Shaping a nanobody against an Aquimarina STAS/SEC14 protein

Our target is a STAS/SEC14 domain-containing protein from Aquimarina, possibly just one domain of it. The site combines a helical surface with a strand and its adjoining loop. Every structure and every change in binding here comes from computation, not measurement.

Target sequence: MIATYDLDFCHIQIYNDYLVVTMNEGITVVPEHQNIMPGLVEQHFKNKPFVYISNRIHSYSVNPTTHLKSSKIENLIGIAVVSDNTLQKNQTKIEKAFFSKAFEYFTTMEEALQWKDSMIKNHSH

Starting nanobody: EVQLVESGGGVVQPGGSLRLSCVASRIDFSRRVFAWYRQTPGNQRDWLATIFDLGTTNYADSVKGRFTVSRDNAKNTVYLQMNSLRPEDTALYYCRDLNGRYWGQGTLVTVSS

Predicted complex (target, then binder):
Amino acid sequence: MIATYDLDFCHIQIYNDYLVVTMNEGITVVPEHQNIMPGLVEQHFKNKPFVYISNRIHSYSVNPTTHLKSSKIENLIGIAVVSDNTLQKNQTKIEKAFFSKAFEYFTTMEEALQWKDSMIKNHSH
Amino acid sequence: EVQLVESGGGVVQPGGSLRLSCVASRIDFSRRVFAWYRQTPGNQRDWLATIFDLGTTNYADSVKGRFTVSRDNAKNTVYLQMNSLRPEDTALYYCRDLNGRYWGQGTLVTVSS
């Protein structure tokens, strides 16, 4: 773990080729919450591919148009959602339609990390 | 508790400049991420700029090239240098600690023609 950010709406953990975002209980995620992402990318992922992992351990809502803004981040190569909650699984089907790159749902962090490794390896060079 | 105090607002002519300051207390300032926002009556607060703990900055398109955010960790202070001010920049300006839930009280900037 390279860095952490503890914002008023989420907690962010930064790793070499991925980040893990855990939204707070009761948040509605809107496109404005993505305003921090260009700075995070420049500070930690400049000129290299990375994966965004959404760790959904709390109850919250996502405005799916948020992912249209995320699609503009050139070196973000995929989004993984981690949750064992059926409501979150159904929500991610809707969110997937709004993200133009790889978007996958997993029930465990280990599966998401294996997928992240595959994505980084295949994106190569 | 944690306090954020903005200052430097005032009345300027179009094309003028102002430098806003935000002094933070009772936090570990050097590890915090700060942002500037502004609000006009009847509207939501608009994000303007963010400055990260290591100094990386990003800006809203509406102010890019005219506004510059900076920080002085020794003084626990965040700055917003505002150049080429326009009447539409008239607003109450707030700084925010993005790692916490704290807003300042705001400082008023009026750009009058």
């Amino acid at each position: 773990m390279i860095a952490t950010y503890d914002l008023d709406f989420c907690h962010i953990q930064i790793y070499n080729d991925y980040l893990v975002v855990t939204m707070n209980e009761g948040i509605t995620v809107v496109p404005e919450h993505q305003n921090i992402m260009p700075g995070l990318v420049e500070q930690h992922f400049k000129n290299k591919p990375f994966v965004y992992i959404s760790n959904r351990i709390h109850s919250y809502s996502v405005n799916p148009t948020t992912h249209l803004k995320s699609s503009k981040i050139e070196n973000l190569i995929g989004i993984a959602v981690v949750s064992d909650n059926t409501l979150q699984k159904n929500q991610t089907k809707i969110e997937k339609a709004f993200f133009s790159k790889a978007f996958e749902y997993f029930t465990t962090m280990e599966e998401a990390l294996q997928w992240k490794d595959s994505m980084i390896k295949n994106h190569s060079h | 508790e944690v306090q954020l105090v903005e200052s430097g607002g005032g009345v300027v002519q179009p094309g003028g400049s102002l430098r806003l300051s935000c002094v933070a207390s009772r936090i570990d300032f050097s590890r915090r991420v700060f942002a500037w926002y502004r609000q006009t009556p009847g509207n939501q607060r608009d994000w303007l700029a963010t400055i990260f703990d290591l100094g990386t900055t990003n800006y809203a398109d509406s102010v890019k090239g005219r506004f510059t955010v900076s920080r002085d960790n020794a003084k626990n202070t965040v700055y917003l240098q505002m150049n080429s001010l326009r009447p539409e920049d008239t607003a109450l300006y707030y700084c925010r600690d993005l790692n916490g839930r704290y807003w300042g009280q705001g400082t008023l900037v009026t750009v009058s023609s």

At the outset, the binder's CDR2 loop faces the target's helical stretch from Asn35 to Gln43, while CDR3 meets target Asp8. Each design makes substitutions in the best nanobody so far, which we call the template.

Q: Binder Phe52 in CDR2 rests against target Tyr5, Ile36, Gly39, Leu40 and Gln43, while Gly100 in CDR3 grazes target Asp6 and Asp8. How would you describe the impact of F52K with G100T on binding?

A: Strongly negative, most likely. No reliable pose emerges. Lysine plausibly suits this largely nonpolar patch poorly, though G100T may contribute.

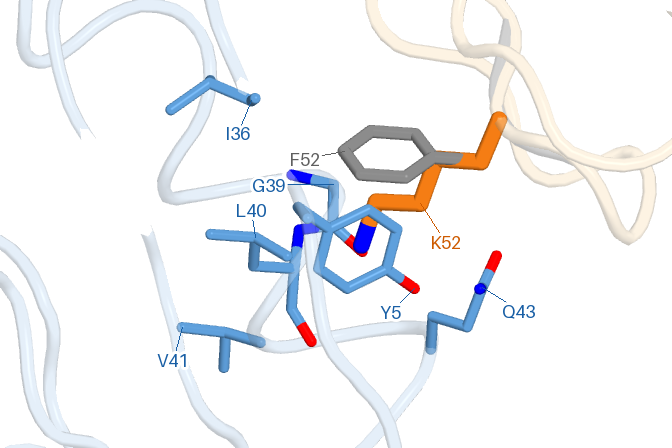
F52K laid onto the template's pose near target Tyr5, Ile36 and Leu40, with the old side chain gray, the new one orange and target residues blue. Each close-up shows one of several predicted models, with close polar atoms joined by dashes; only those that persist from model to model count as bonds in the text.

Q: Binder Leu54 in CDR2 leans on target Gln43. How does L54Y change affinity for the target?

A: Probably lowers it. The binder's placement becomes uncertain, perhaps because the ring is too bulky beside the helix.

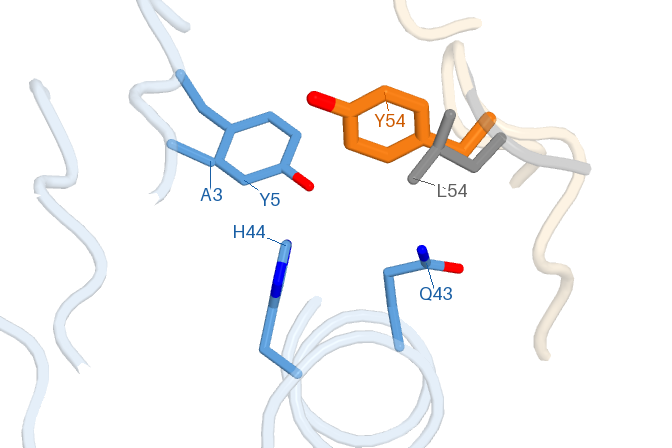
L54Y beside target Tyr5, Gln43 and His44.

Q: Binder Asp53 in CDR2 hydrogen-bonds to target Gln43, and Leu98 in CDR3 pairs backbone to backbone with target Asp8. Does D53L with L98D enhance binding?

A: No, predicted binding falls sharply, with no dependable pose. Leucine cannot make the side-chain hydrogen bond, and the new aspartate may repel the target's acidic loop.

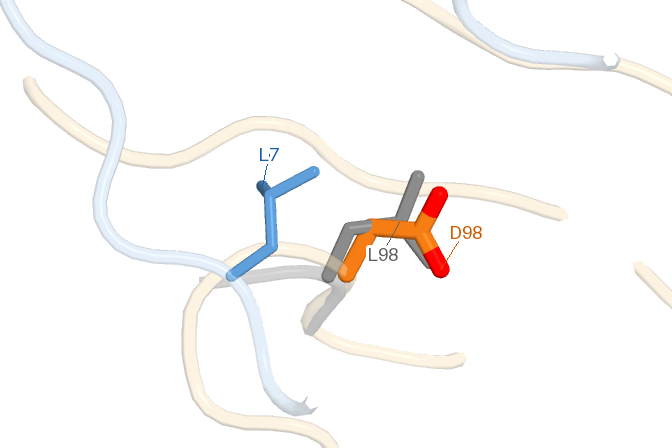
L98D laid onto the template's pose near target Leu7.

Q: D53I replaces the same partner of target Gln43, and N99K changes a CDR3 residue that skims target Tyr5 through Asp8. What is their impact on binding?

A: Very negative, most likely. The complex cannot be modelled with confidence. Losing the polar group at position 53 may hurt, but we cannot separate that from the lysine's effect.

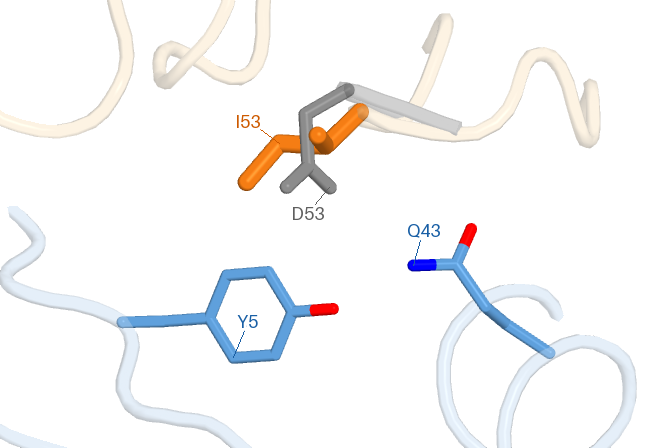
D53I placed on the template's pose beside target Tyr5 and Gln43.

Q: F52G removes the binder's ring between target Tyr5 and the helix, and G100A adds a methyl near target Asp6 and Asp8. How does affinity change?

A: It probably drops a long way. No trustworthy pose remains, and the likeliest explanation is that glycine leaves the ring's space empty.

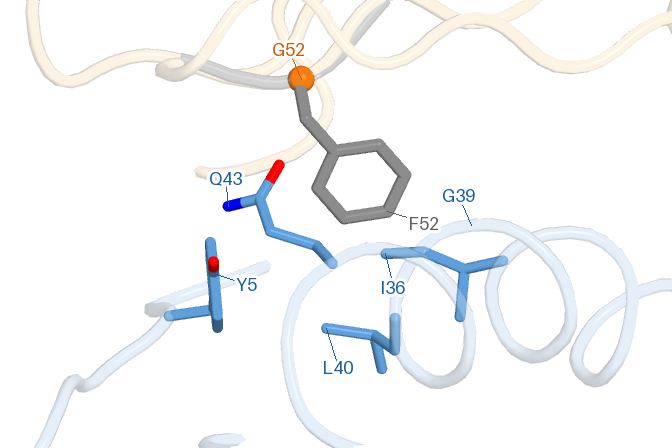
F52G overlaid on the template's pose among target Tyr5, Ile36, Gly39 and Leu40.

Q: Binder Gly100 only brushes target Asp6 and Asp8. Does G100Y alone enhance binding?

A: No, predicted binding is essentially unaltered, and the template stays. Tyrosine merely grazes target Asp6. This position seems tolerant, which points to Phe52 in the earlier pairs.

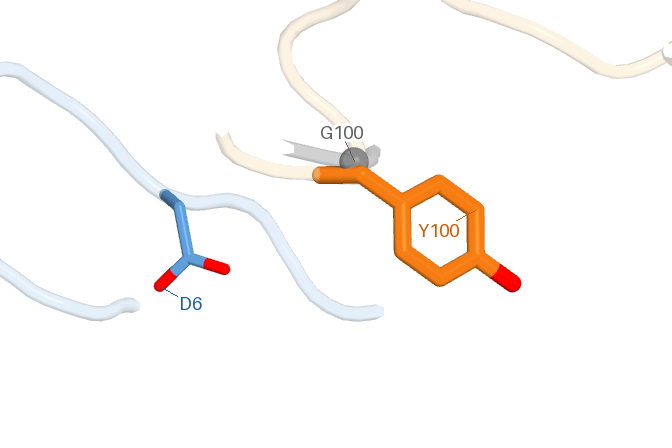
G100Y near target Asp6, with the old binder laid onto the new pose.

Q: Binder Thr56 in CDR2 touches target Gly39, Glu42 and Gln43, hydrogen-bonding to the last. How would you describe the impact of T56Y, together with G100H at the interface's fringe?

A: Negative, most likely. The pose is too uncertain to read contacts from, but a large ring at position 56 may crowd the helix.

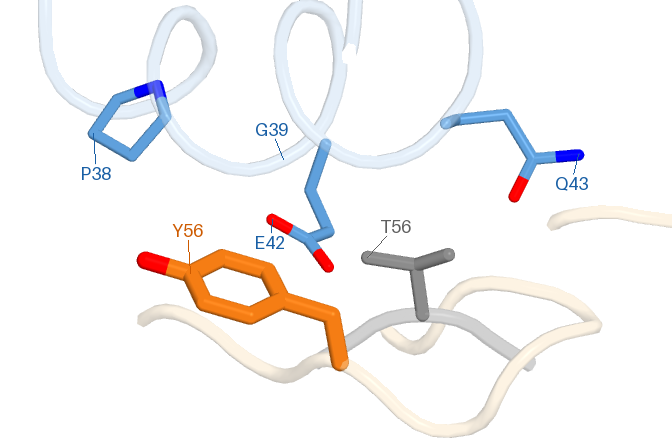
T56Y beside target Pro38, Gly39, Glu42 and Gln43.

Q: Binder Arg96 in CDR3 forms a salt bridge with target Asp8, and binder Asn99 lightly touches the strand and loop. How does R96K with N99E change affinity?

A: Probably leaves it unchanged, so we keep the template. Lys96 preserves the bridge, and Glu99 meets target Asp6. Target Tyr5 gains a hydrogen bond from binder Asp53 but loses its packing with Phe52, so the changes may cancel.

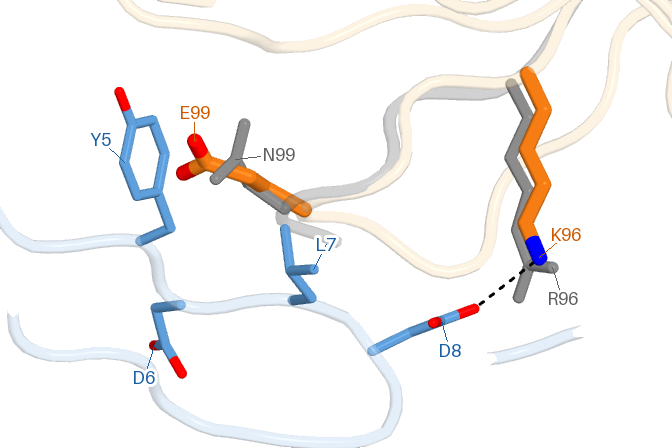
R96K and N99E near target Tyr5, Asp6, Leu7 and Asp8.

Q: Binder Asp53 hydrogen-bonds to target Gln43, and Leu54 rests against that same residue. Does D53N with L54I enhance binding?

A: Yes, it is predicted to, and this design becomes the template. Asn53 keeps the hydrogen bond, and Ile54 reaches target Glu42 as well. The pose shifts: binder Tyr37 packs against and hydrogen-bonds to target Asp8, and binder Asn58 settles against target Asn35. Meanwhile, Thr56 lets go of target Gln43, and Arg96 loses its bridge to target Asp8. Shedding a negative charge near an acidic surface may help, but neither substitution is tested alone.

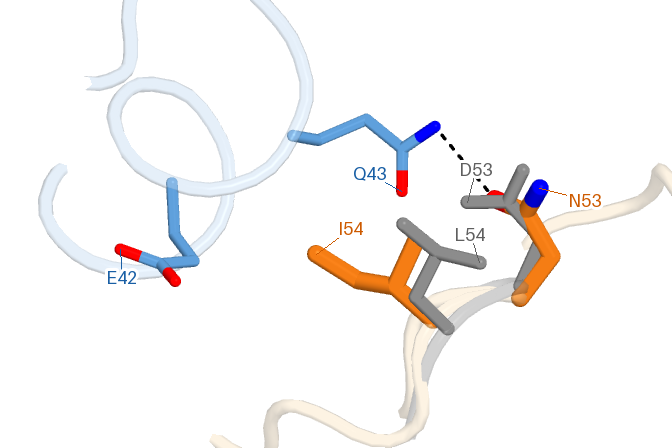
D53N and L54I beside target Glu42 and Gln43, with the old binder laid onto the new pose.

Q: Binder Thr50 in CDR2 scarcely reaches target Ile36. How would you describe the impact of T50Y?

A: Strongly positive, most likely, and the template takes it up. Tyr50 lies against target Asn35 and Ile36, and binder Asn99 now meets target Tyr5. Binder Asn58 loses its packing on target Asn35 and Ile36, and binder Tyr59 loses a backbone hydrogen bond to that asparagine. The ring presumably fills enough space to outweigh these losses.

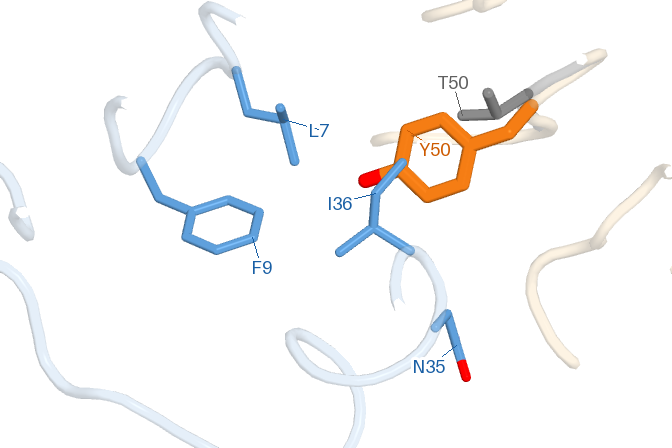
T50Y among target Leu7, Phe9, Asn35 and Ile36.

Q: Binder Phe52 spans target Tyr5 and the helix, while Arg96 now holds target Asp6 by a salt bridge and a hydrogen bond to its backbone. How does F52L with R96K change affinity?

A: Probably lowers it greatly. Lys96 keeps both interactions, but Leu52 retains only target Gly39 and Gln43. Target Asn35 also trades packing with binder Tyr50 for a hydrogen bond from Asn58. Leucine seems too small to cover the patch, hydrophobic though it is.

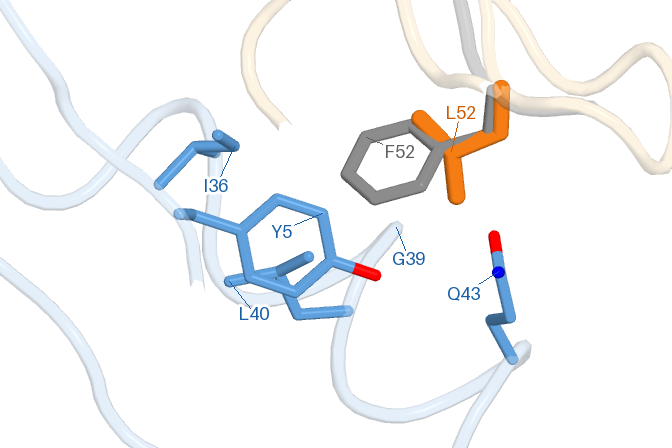
F52L among target Tyr5, Ile36, Gly39, Leu40 and Gln43.

Q: Binder Tyr50 sits against target Asn35 and Ile36. Does Y50F, which removes only its hydroxyl, enhance binding?

A: No, it reduces predicted binding. Phenylalanine touches the same residues, so the hydroxyl appears useful in a way the contacts do not explain.

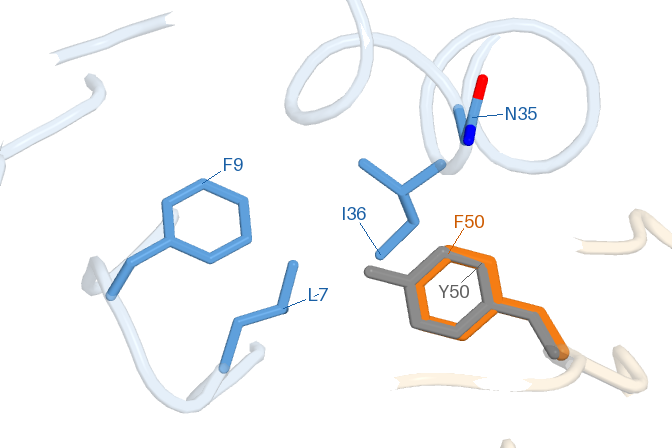
Y50F near target Leu7, Phe9, Asn35 and Ile36.

Q: Binder Val33 in CDR1 contacts target Tyr5, and Ile54 contacts target Glu42 and Gln43. What is the impact of V33P with I54L?

A: Negative, most likely. Both new residues keep those partners, and binder Thr56 and Asn58 gain contacts along the helix. However, Phe52 loses target Gln43, and Asn99 loses target Tyr5. Either substitution could be changing how the loops sit.

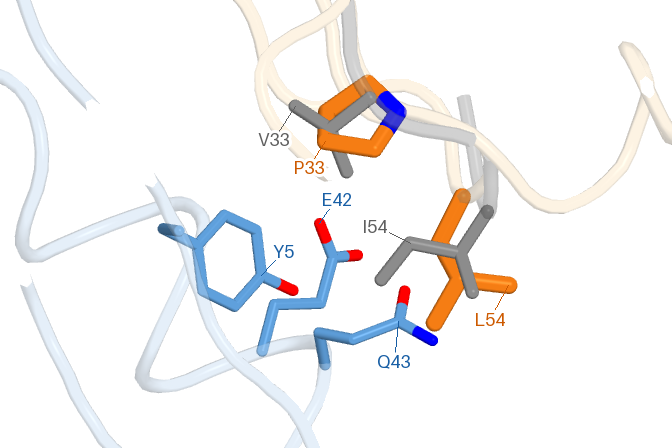
V33P and I54L with target Tyr5, Glu42 and Gln43.

Q: F52S replaces the binder's ring on the helix, and R96A removes the charge paired with target Asp6. How do they change affinity?

A: They probably lower it severely. No convincing pose is found, as we might expect when nonpolar packing and a salt bridge are removed together.

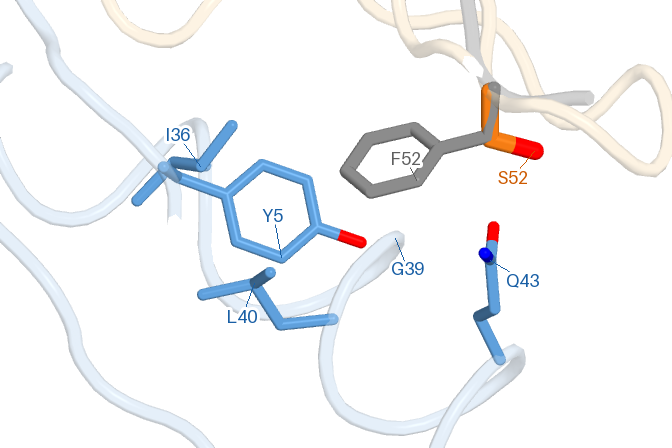
F52S laid onto the template's pose near target Tyr5, Ile36 and Leu40.

Q: Binder Tyr50 and Phe52 both press on target Ile36 and nearby residues. Does Y50G with F52Y enhance binding?

A: No, computed binding is much weaker, and the pose is unresolved. Losing the ring at position 50 could suffice, so we cannot judge tyrosine at 52 separately.

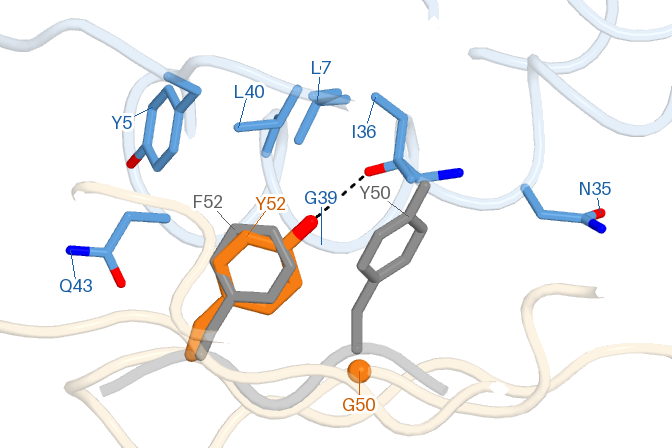
Y50G and F52Y near target Tyr5, Asn35, Ile36 and Leu40.

Q: Binder Asn99 hydrogen-bonds to the backbone of target Thr4 and, like Phe52, lies against target Tyr5. How would you describe the impact of F52P with N99Y?

A: Heavily negative, most likely. The binder cannot be placed reliably. Proline removes the aromatic ring and may distort CDR2, while tyrosine may disrupt the bond to the strand.

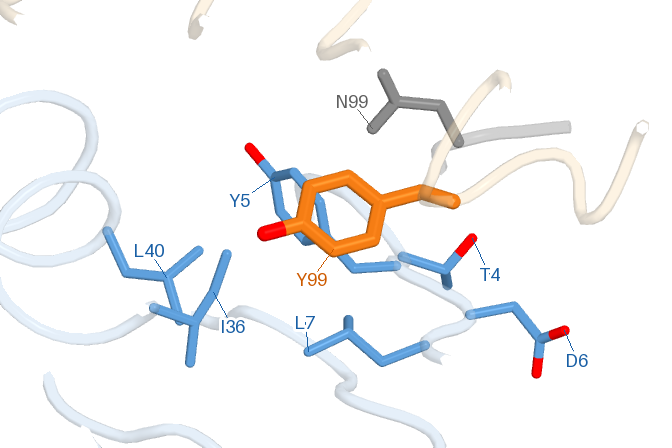
N99Y set onto the template's pose near target Thr4, Tyr5 and Asp6.

Q: Binder Asn58 in CDR2 now only skims target Asn35, Pro38 and Gly39, and Arg96 holds target Asp6. How does N58I with R96K change affinity?

A: Probably raises it, and both substitutions enter the template. Ile58 nestles against target Asn35 and Ile36, while Lys96 keeps arginine's interactions. Binder Thr56 exchanges packing on target Gly39 for a hydrogen bond to Glu42, Tyr50 loses target Asn35, and Asn99 loses target Tyr5. Isoleucine's nonpolar packing is a plausible cause, although no design isolates it.

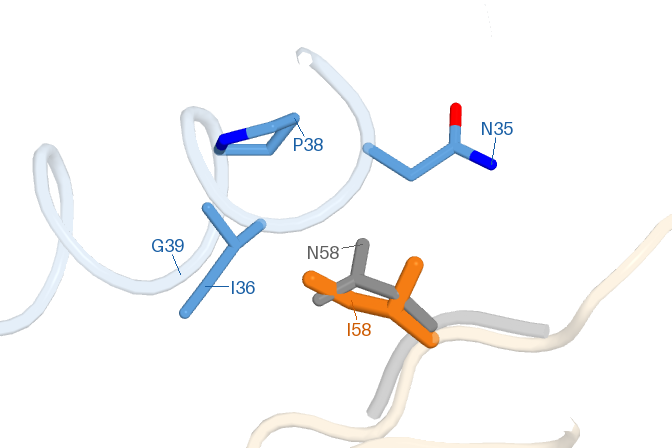
N58I beside target Asn35, Ile36, Pro38 and Gly39.

Q: Binder Asn53 and Thr56 hydrogen-bond to target Gln43 and Glu42, respectively. Does N53Y with T56H enhance binding?

A: No, it is expected to reduce binding greatly. Tyr53 lies against target Gln43 and hydrogen-bonds to it through the binder's backbone. His56 touches target Gly39 but lacks the bond to Glu42. Although binder Asn99 regains target Tyr5, rings seem a poor replacement for this compact polar pair.

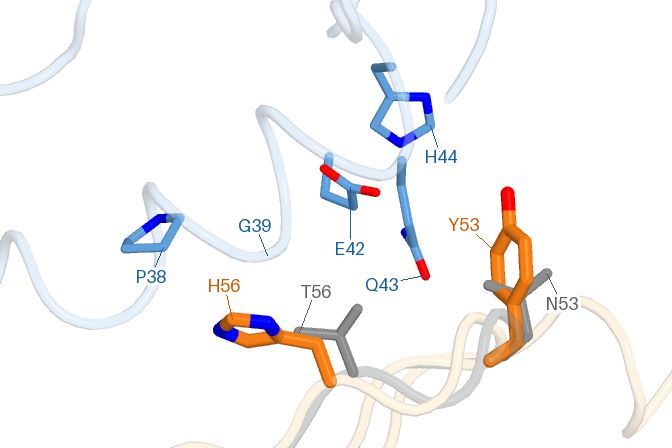
N53Y and T56H near target Gly39, Glu42 and Gln43.

The best design overall carries T50Y, D53N, L54I, N58I and R96K. It is predicted to bind far better than the starting nanobody, and its interface is modelled with confidence.

Final sequence: EVQLVESGGGVVQPGGSLRLSCVASRIDFSRRVFAWYRQTPGNQRDWLAYIFNIGTTIYADSVKGRFTVSRDNAKNTVYLQMNSLRPEDTALYYCKDLNGRYWGQGTLVTVSS

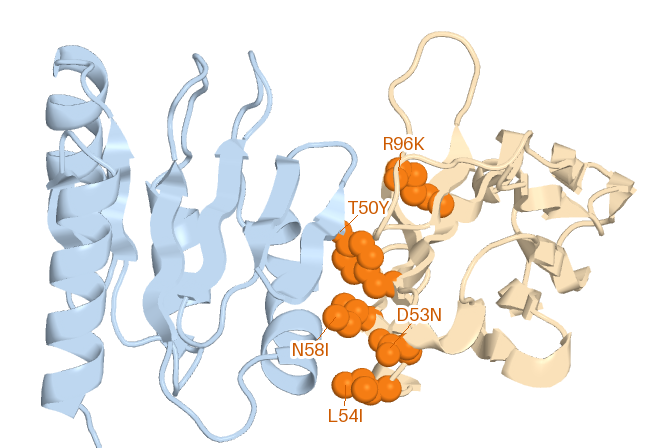
The whole final complex, with the target pale blue, the binder pale orange and the side chains that differ from the start as orange spheres.

So what does this target want? The predictions favor an aromatic core in CDR2, with Tyr50 on target Ile36 and Phe52 across target Ile36, Gly39, Leu40 and Gln43. Tyrosine at 50 is the one gain traced to a single substitution. Around this core, on the evidence of paired substitutions, they favor isoleucines at binder positions 54 and 58, and small polar residues at 53 and 56 that hydrogen-bond to target Gln43 and Glu42.

Along the strand and loop, the favored design keeps a positive charge at binder position 96, where either lysine or arginine pairs with target Asp6. Binder Leu98 and Asn99 hydrogen-bond to the target's backbone, and binder Val33, Tyr37 and Trp47 meet target Tyr5, Asp8 and Asn35, respectively. Binder position 100 appears to contribute little.

The predictions argue against replacing Phe52, removing the ring or hydroxyl of Tyr50, and putting tyrosine at 54. More tentatively, they also disfavor nonpolar or bulky residues at 53, rings at 56, proline at 33 and an acidic residue at 98.